# Mutating a minibinder against azurin

Target, azurin from Verrucomicrobiota: MKKFLLTTAVVALTTGISVADTKADAAKADVKVTITGNDQMKYDKGEIEAKAGQTIAITFKNIGALPKEAMGHNVVILKPGSDIVKFAIGGVANKAGDYLPLDPALAALVVAKTKILGPKEEETIVFKAGAAGDYPFLCTFPGHFGIMKGVLKVK

Starting binder: QKDFDNPEDFFKYYFKKYPKKDDKVYDFLSSWKDILEQDLTPEEKKLLFEMMKPQFEILLKYLN

This is the structural model for those sequences.
Amino acid sequence: MKKFLLTTAVVALTTGISVADTKADAAKADVKVTITGNDQMKYDKGEIEAKAGQTIAITFKNIGALPKEAMGHNVVILKPGSDIVKFAIGGVANKAGDYLPLDPALAALVVAKTKILGPKEEETIVFKAGAAGDYPFLCTFPGHFGIMKGVLKVK
Amino acid sequence: QKDFDNPEDFFKYYFKKYPKKDDKVYDFLSSWKDILEQDLTPEEKKLLFEMMKPQFEILLKYLN
């Protein structure tokens, strides 16, 4: 009986994230952008603009049809000055962690991220723009950073 | 089910097998070749190539 109660508590903890909170926050965002990723390893946008202190909502849509295991996509936004090649390579072995690097110095560069999405999936993320600067963004799925990259310009 | 030790042999084989620009496999090969030909250290290129190979195998099965 005690084991079942502990299992129930773990399930309750895993359900603590609310989609409604994300939608409400996205509706209030100062900047609202939709980005797509496709089966040709391309984003439809390479640039997002915001002002320091603005709230940004990014809706990322994988519009492809290929399986996640071969053509998954995410959007990961990094601090200004980050080396996207070093970041992406640092995560290529971490399939279980959305190909994000486990090295604490690299992990600390992440401003905001989506999960790796499969075909026809979408995710909205909401975050506050930091100080003015150029925030690189990329797909961490192995190899995709060579094409799937861009800049969030904060002025 | 080919296993290649290096990108050069991998691309030589598959571009011969899928030589046409309108072929989806050709387009993926071209993009991956460009990625691996960027300014990467030999160790970075080797690691990236090894991670991309099994994903390419899944892609081939799905497309064919």

Every structure and binding outcome here is computed, and none is measured.

## Phe28→Glu + Leu63→Phe

Q: Would you expect Phe28→Glu + Leu63→Phe in the binder to destabilise the complex?

A: Yes, it is predicted to be greatly destabilised. Binder Phe28 rests against target Asp39, Leu66 and Met71, while Leu63 only grazes target Leu66. The mutant cannot be placed reliably, perhaps because glutamate brings a like charge near the aspartate. The starting design remains the reference, the best so far.

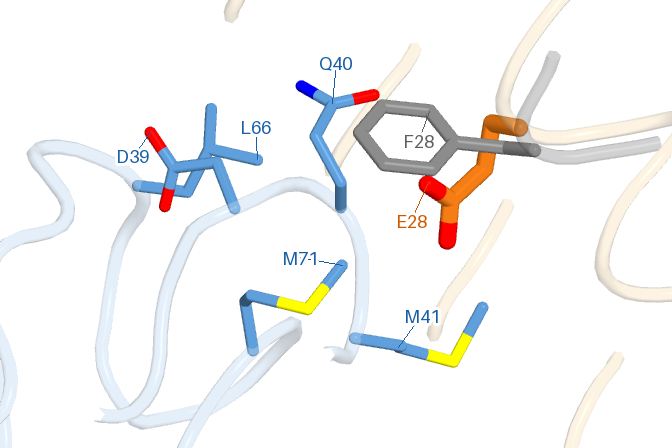
Phe28→Glu (old side chain gray, new orange) near target Asp39, Leu66 and Met71 (blue). In every panel, a dashed line is a polar contact in that particular model; the description keeps to bonds found in a majority of the models.

## Leu48→Ile + Gln55→Asn

Q: Do Leu48→Ile + Gln55→Asn favour or disfavour binding?

A: They strongly disfavour predicted binding, leaving no dependable pose. On binder helix 3, Leu48 meets target Ile89, Pro142, Gly143 and Phe145, and Gln55 meets target Phe141 and Pro142. Either altered branching or shorter reach could spoil the fit.

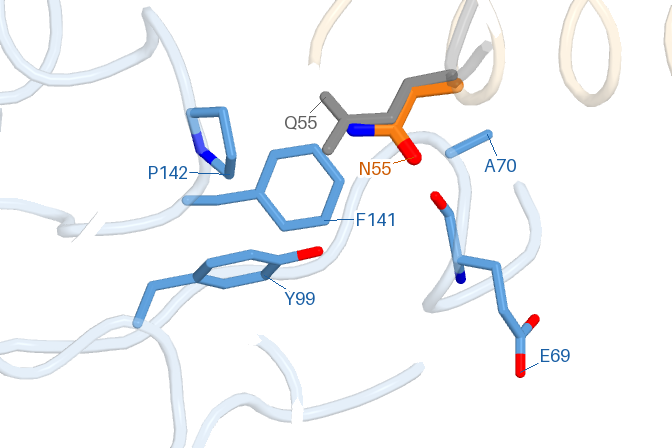
Gln55→Asn near target Phe141 and Pro142.

## Lys24→Arg + Tyr62→His

Q: Suppose Lys24→Arg + Tyr62→His are introduced. What happens to binding?

A: It is predicted to improve greatly, and this mutant becomes the reference. Arg24 brushes target Ala65 and Leu66, whereas lysine has no steady partner. His62 keeps target Pro67 but gives up tyrosine's Leu66 contact and Ala65 backbone hydrogen bond. Binder Trp32 gains target Pro142 and Gly143, and binder Gln38 bonds to the target's Gly146 backbone. These gains may outweigh some lost helix 3 packing, but neither mutation can be credited alone.

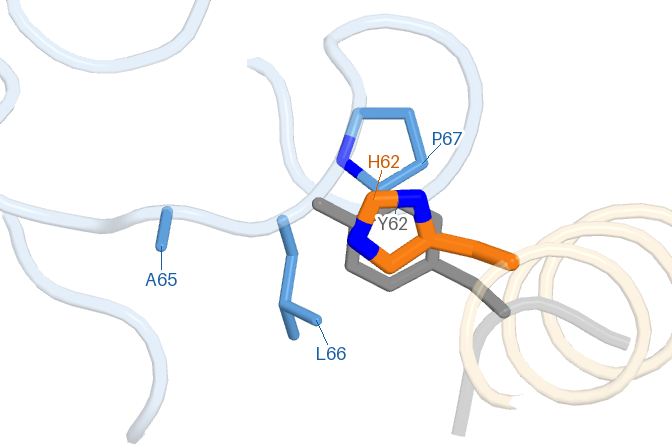
Tyr62→His beside target Ala65, Leu66 and Pro67.

## Ile35→Val

Q: How does Ile35→Val change the interaction?

A: It weakens the modelled interaction greatly. On binder helix 2, isoleucine spans target Gly143 and Ile147, while the shorter valine reaches only Gly143. Binder Gln38 and Gln55 also lose hydrogen bonds to the target backbone, suggesting a wider loosening.

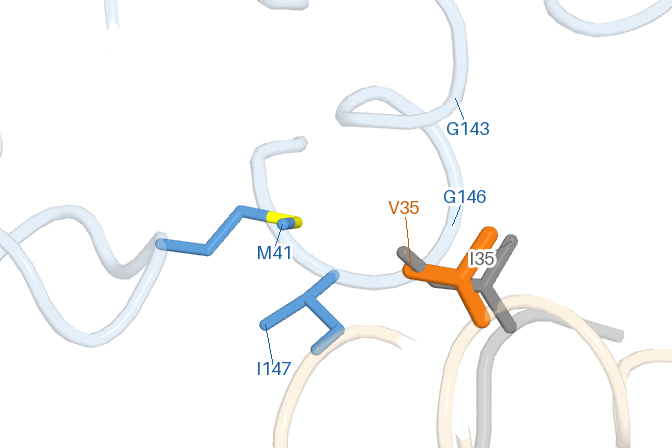
Ile35→Val near target Gly143 and Ile147.

## His62→Phe

Q: For the His62→Phe mutant, in which direction, if any, does binding move?

A: Downward: predicted binding deteriorates. Phenylalanine keeps target Pro67 and adds Leu66, so lost contacts do not explain it. The end of helix 3 may prefer a smaller, polar ring.

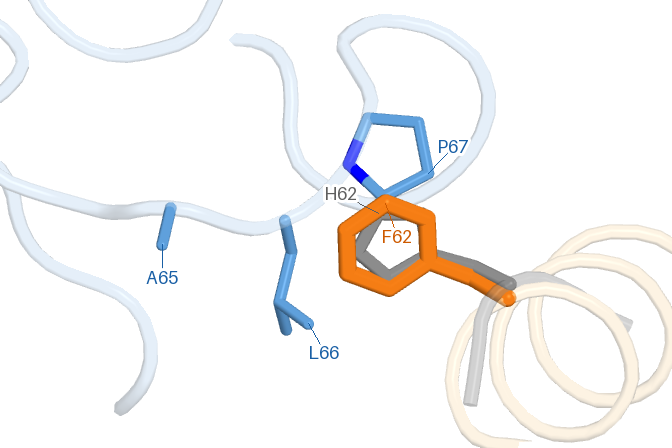
His62→Phe beside target Leu66 and Pro67.

## His62→Trp

Q: What's the likely effect of His62→Trp?

A: A large predicted loss in binding. Both rings touch target Pro67, but binder Phe28, Gln38 and Gln55 lose their packing against target Met71, Gly146 and Ala70, respectively. The bulky indole may nudge the binder out of position.

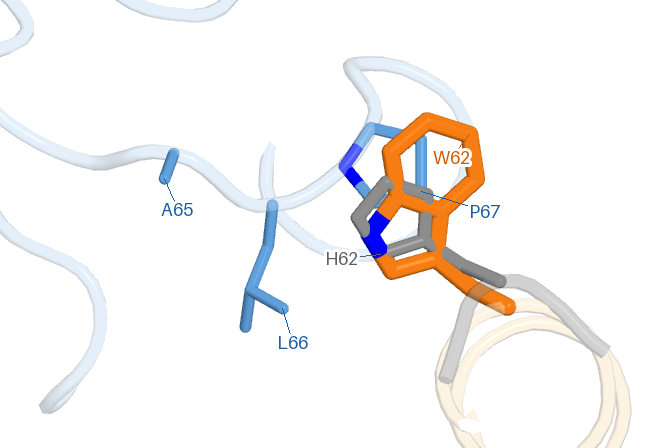
His62→Trp beside target Leu66 and Pro67.

## Ile35→Asp

Q: Would you expect Ile35→Asp to destabilise the complex?

A: Yes, computed stability falls. Aspartate keeps target Gly143, trades Ile147 for Phe145, and hydrogen-bonds to the His144 and Gly146 backbone. However, binder Trp32 loses target Pro142, and binder Gln38 moves off target Gly146. The new bonds may not repay the cost of stripping water from a charge.

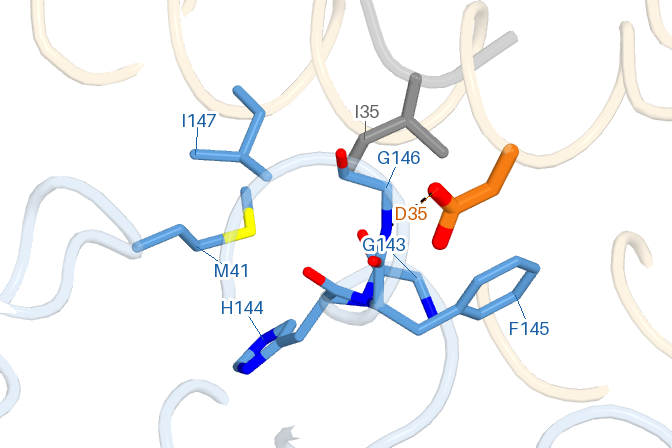
Ile35→Asp near target His144, Phe145 and Gly146.

## Ile35→Val + Leu59→Met

Q: Comment on whether Ile35→Val + Leu59→Met favours or disfavours binding.

A: The pair strongly disfavours predicted binding. Val35 retains target Gly143 and Ile147 here, and Met59, like leucine, touches target Leu66. Binder Gln55 again loses its bond to target Pro142. Valine alone is costly, so methionine need not be responsible.

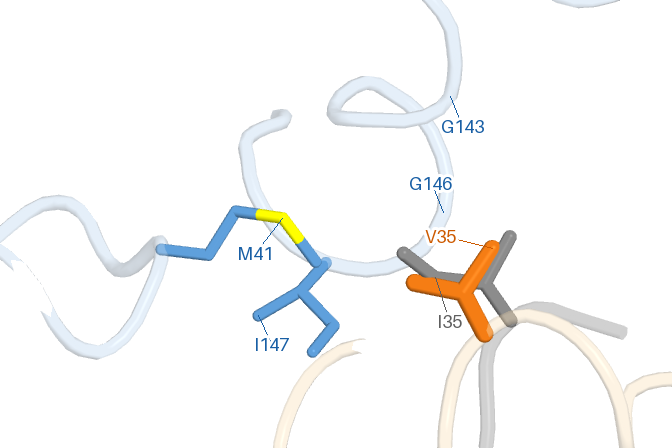
Ile35→Val near target Met41, Gly143 and Ile147.

## Leu47→Trp + Gln55→Ile

Q: Suppose the binder carries Leu47→Trp + Gln55→Ile. What happens to binding?

A: It is expected to weaken sharply. Trp47 extends leucine's contact with target Val92 to Ala93. Ile55 lies against target Phe141 and Pro142, but lacks the amide with which glutamine can bond to the Pro142 backbone. Binder Gln38 loses its bond too, and added nonpolar surface apparently cannot compensate.

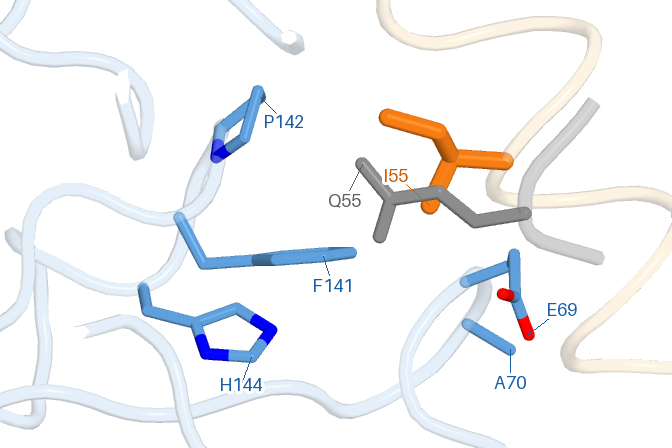
Gln55→Ile near target Ala70, Phe141 and Pro142.

## Phe28→Leu + Ile35→Met

Q: How would Phe28→Leu + Ile35→Met change the interaction?

A: They greatly weaken it in the prediction. Leu28 only skims target Met71, where phenylalanine sits snugly, and Met35 keeps target Gly143 but loses Ile147. Binder Trp32 also leaves target Pro142 and Gly143. Both replacements are hydrophobic, so shape seems to matter.

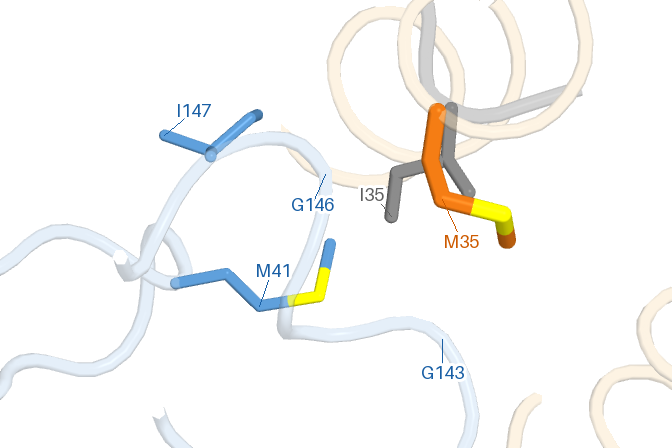
Ile35→Met near target Gly143 and Ile147.

## Trp32→Lys

Q: For Trp32→Lys, indicate the direction of any change in binding.

A: Steeply downward, as modelled. From helix 2, tryptophan covers target Met41, Pro142 and Gly143, whereas lysine retains only Met41. A slender, charged chain is probably a poor substitute for a broad ring on this nonpolar patch.

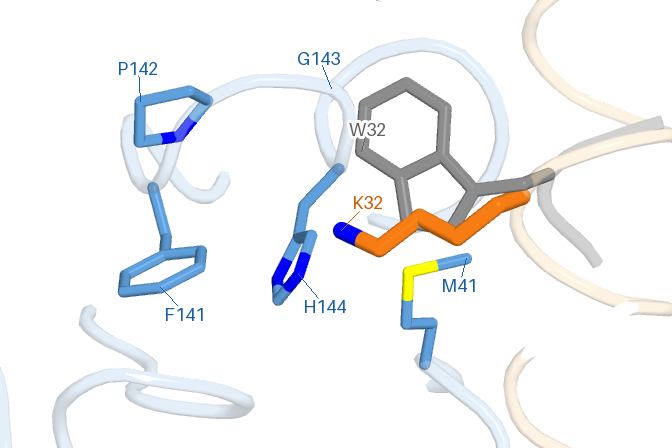
Trp32→Lys near target Met41, Pro142 and Gly143.

## Leu47→Phe + Leu48→Asp

Q: What's the likely effect of Leu47→Phe + Leu48→Asp?

A: A large loss in computed binding. Phe47 keeps target Val92 and adds Ile89, but Asp48 abandons leucine's contacts with target Ile89 and Phe145 and scarcely reaches Gly143. A charge facing these hydrophobic residues is a plausible cause, though it is not tested alone.

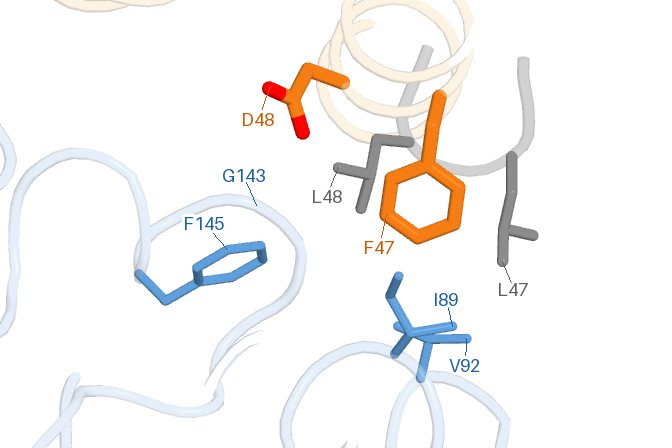
Leu47→Phe + Leu48→Asp near target Ile89, Val92 and Phe145.

## Asp27→Leu + Gln38→Val

Q: Would you expect Asp27→Leu + Gln38→Val to destabilise the complex?

A: Yes, marked destabilisation is predicted. Leu27 still touches target Gln40 but loses aspartate's hydrogen bond to it. In the binder's loop, Val38 loses glutamine's bond to target Gly146. Neither new side chain can hydrogen-bond, which may explain the drop.

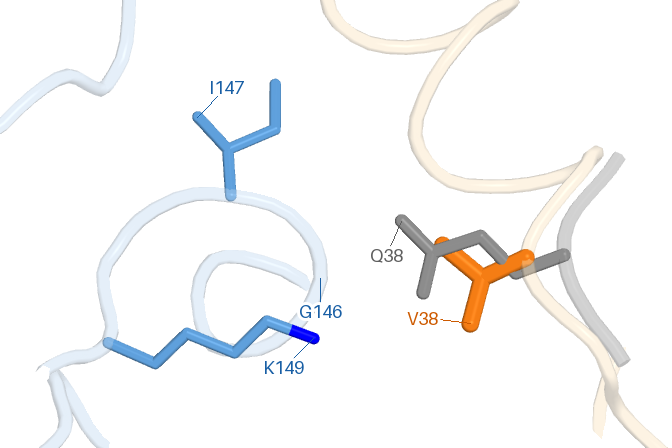
Gln38→Val near target Gly146, Ile147 and Lys149.

## Asp27→Ser

Q: Does Asp27→Ser favour or disfavour binding?

A: It favours predicted binding and joins Arg24 and His62 in the reference. Aspartate bonds to and leans on target Gln40, while serine bonds to that residue's backbone, and the pose shifts. Binder Arg24 gains target Asp39 and Gln40, and binder Phe28 moves from target Met71 to Met41, although binder Trp32 and Ile35 shed some packing. A small, neutral hydroxyl side chain may let helix 2 settle closer to this loop.

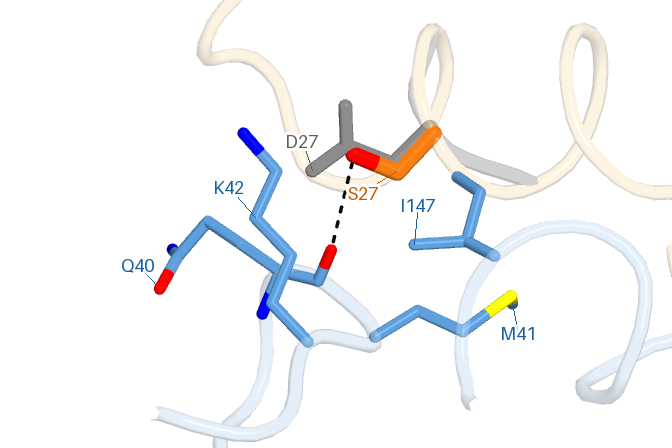
Asp27→Ser near target Gln40 and Met41, with the old binder laid onto the new pose.

## Leu48→Pro + Ile58→Lys

Q: Suppose Leu48→Pro + Ile58→Lys are introduced. What happens to binding?

A: It is predicted to weaken severely, with no reliable placement. In the reference, Leu48 meets target Ile89 and Val92, and Ile58 meets target Glu69 and Ala70. Proline may distort helix 3, though lysine's share is unknown.

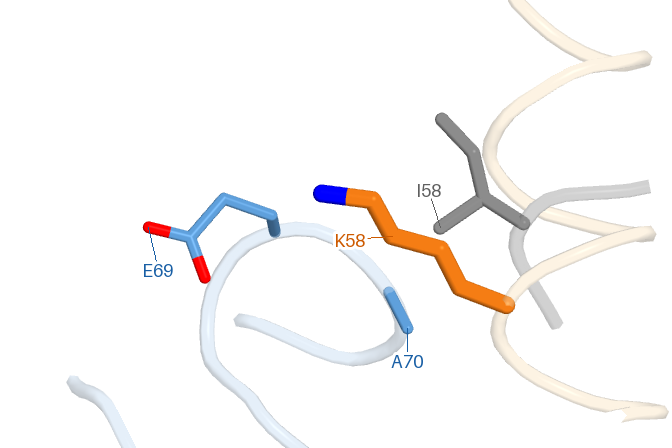
Ile58→Lys beside target Glu69 and Ala70.

## Gln38→Arg

Q: How does Gln38→Arg change the interaction?

A: It weakens the modelled interaction. Both side chains touch target Val85, so the local contacts offer no explanation. Farther away, binder Gln55 loses target Phe141, which may contribute.

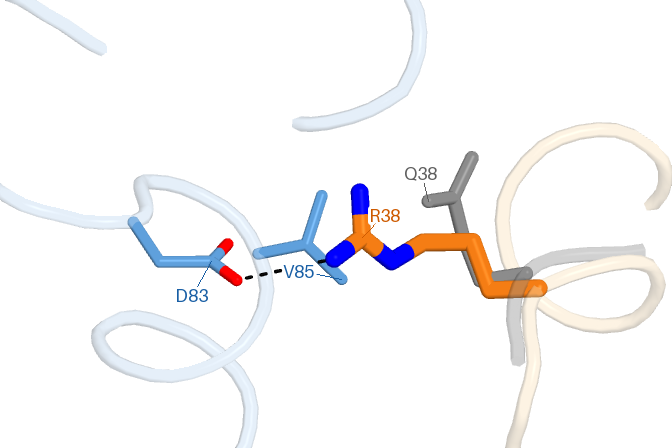
Gln38→Arg near target Asp83 and Val85.

## Ser31→Tyr

Q: For Ser31→Tyr, which way, if any, does binding move?

A: Far downward, by prediction. Tyrosine preserves serine's hydrogen bonds to the backbone of target Gly143, His144, Gly146 and Ile147, and adds Met41. Helix 3 also gains contacts, but binder Arg24 leaves target Asp39 and Gln40, and binder Ser27 loses its bond. The larger ring may prise that end of helix 2 away.

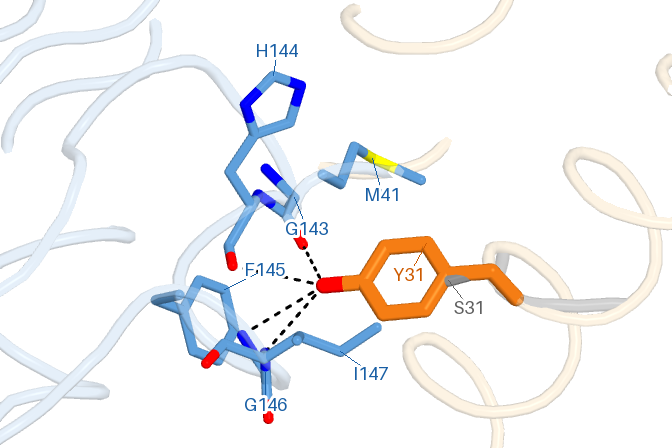
Ser31→Tyr near target Met41, Gly146 and Ile147, with the old binder laid onto the new pose.

## Arg24→Phe

Q: What's the likely effect of Arg24→Phe?

A: A large predicted loss in binding, with the pose left uncertain. Arginine lies against target Asp39 and Gln40, an acidic, polar site that probably suits its positive charge better than a nonpolar ring.

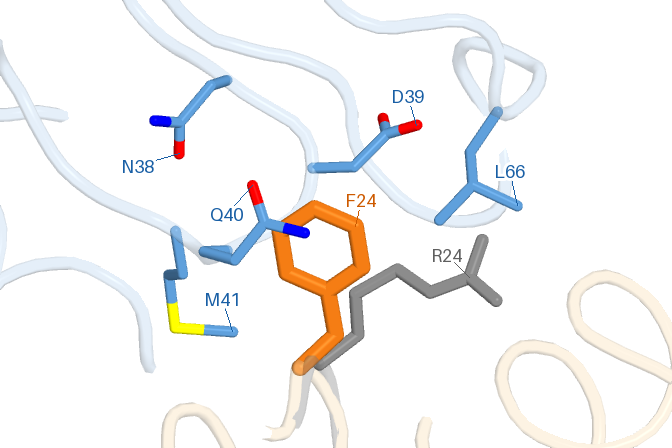
Arg24→Phe near target Asp39 and Gln40, with the mutant laid onto the reference's pose.

## What azurin wants from a binder

The best design carries Lys24→Arg + Asp27→Ser + Tyr62→His and is predicted to bind far better than the start.

Its sequence: QKDFDNPEDFFKYYFKKYPKKDDRVYSFLSSWKDILEQDLTPEEKKLLFEMMKPQFEILLKHLN

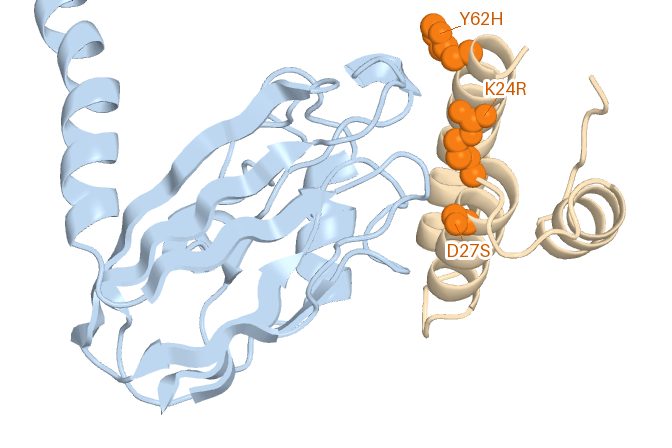
The final complex, with the target pale blue, the binder pale orange and the changed side chains as orange spheres.

On binder helix 2, the predictions favour arginine at 24 beside target Asp39, and small, polar serines at 27 and 31 against the target's loop backbones. They also favour closely fitting hydrophobic residues: Phe28 on target Met41, and Trp32 and Ile35 around target Gly143. In the binder's loop, glutamine is preferred to arginine at 38.

On helix 3, they favour Leu48 against target Ile89 and Val92, a polar Gln55 by target Phe141, and a compact His62 on target Pro67, the last two also hydrogen-bonding to target Glu69. The evidence for positions 28, 48 and 55 comes only from paired mutations.

The predictions argue against bulk at 31 or 62, charge at 32, 35 or probably 48, and shortening Ile35. Extra contacts at one position often fail to help when established ones are lost elsewhere.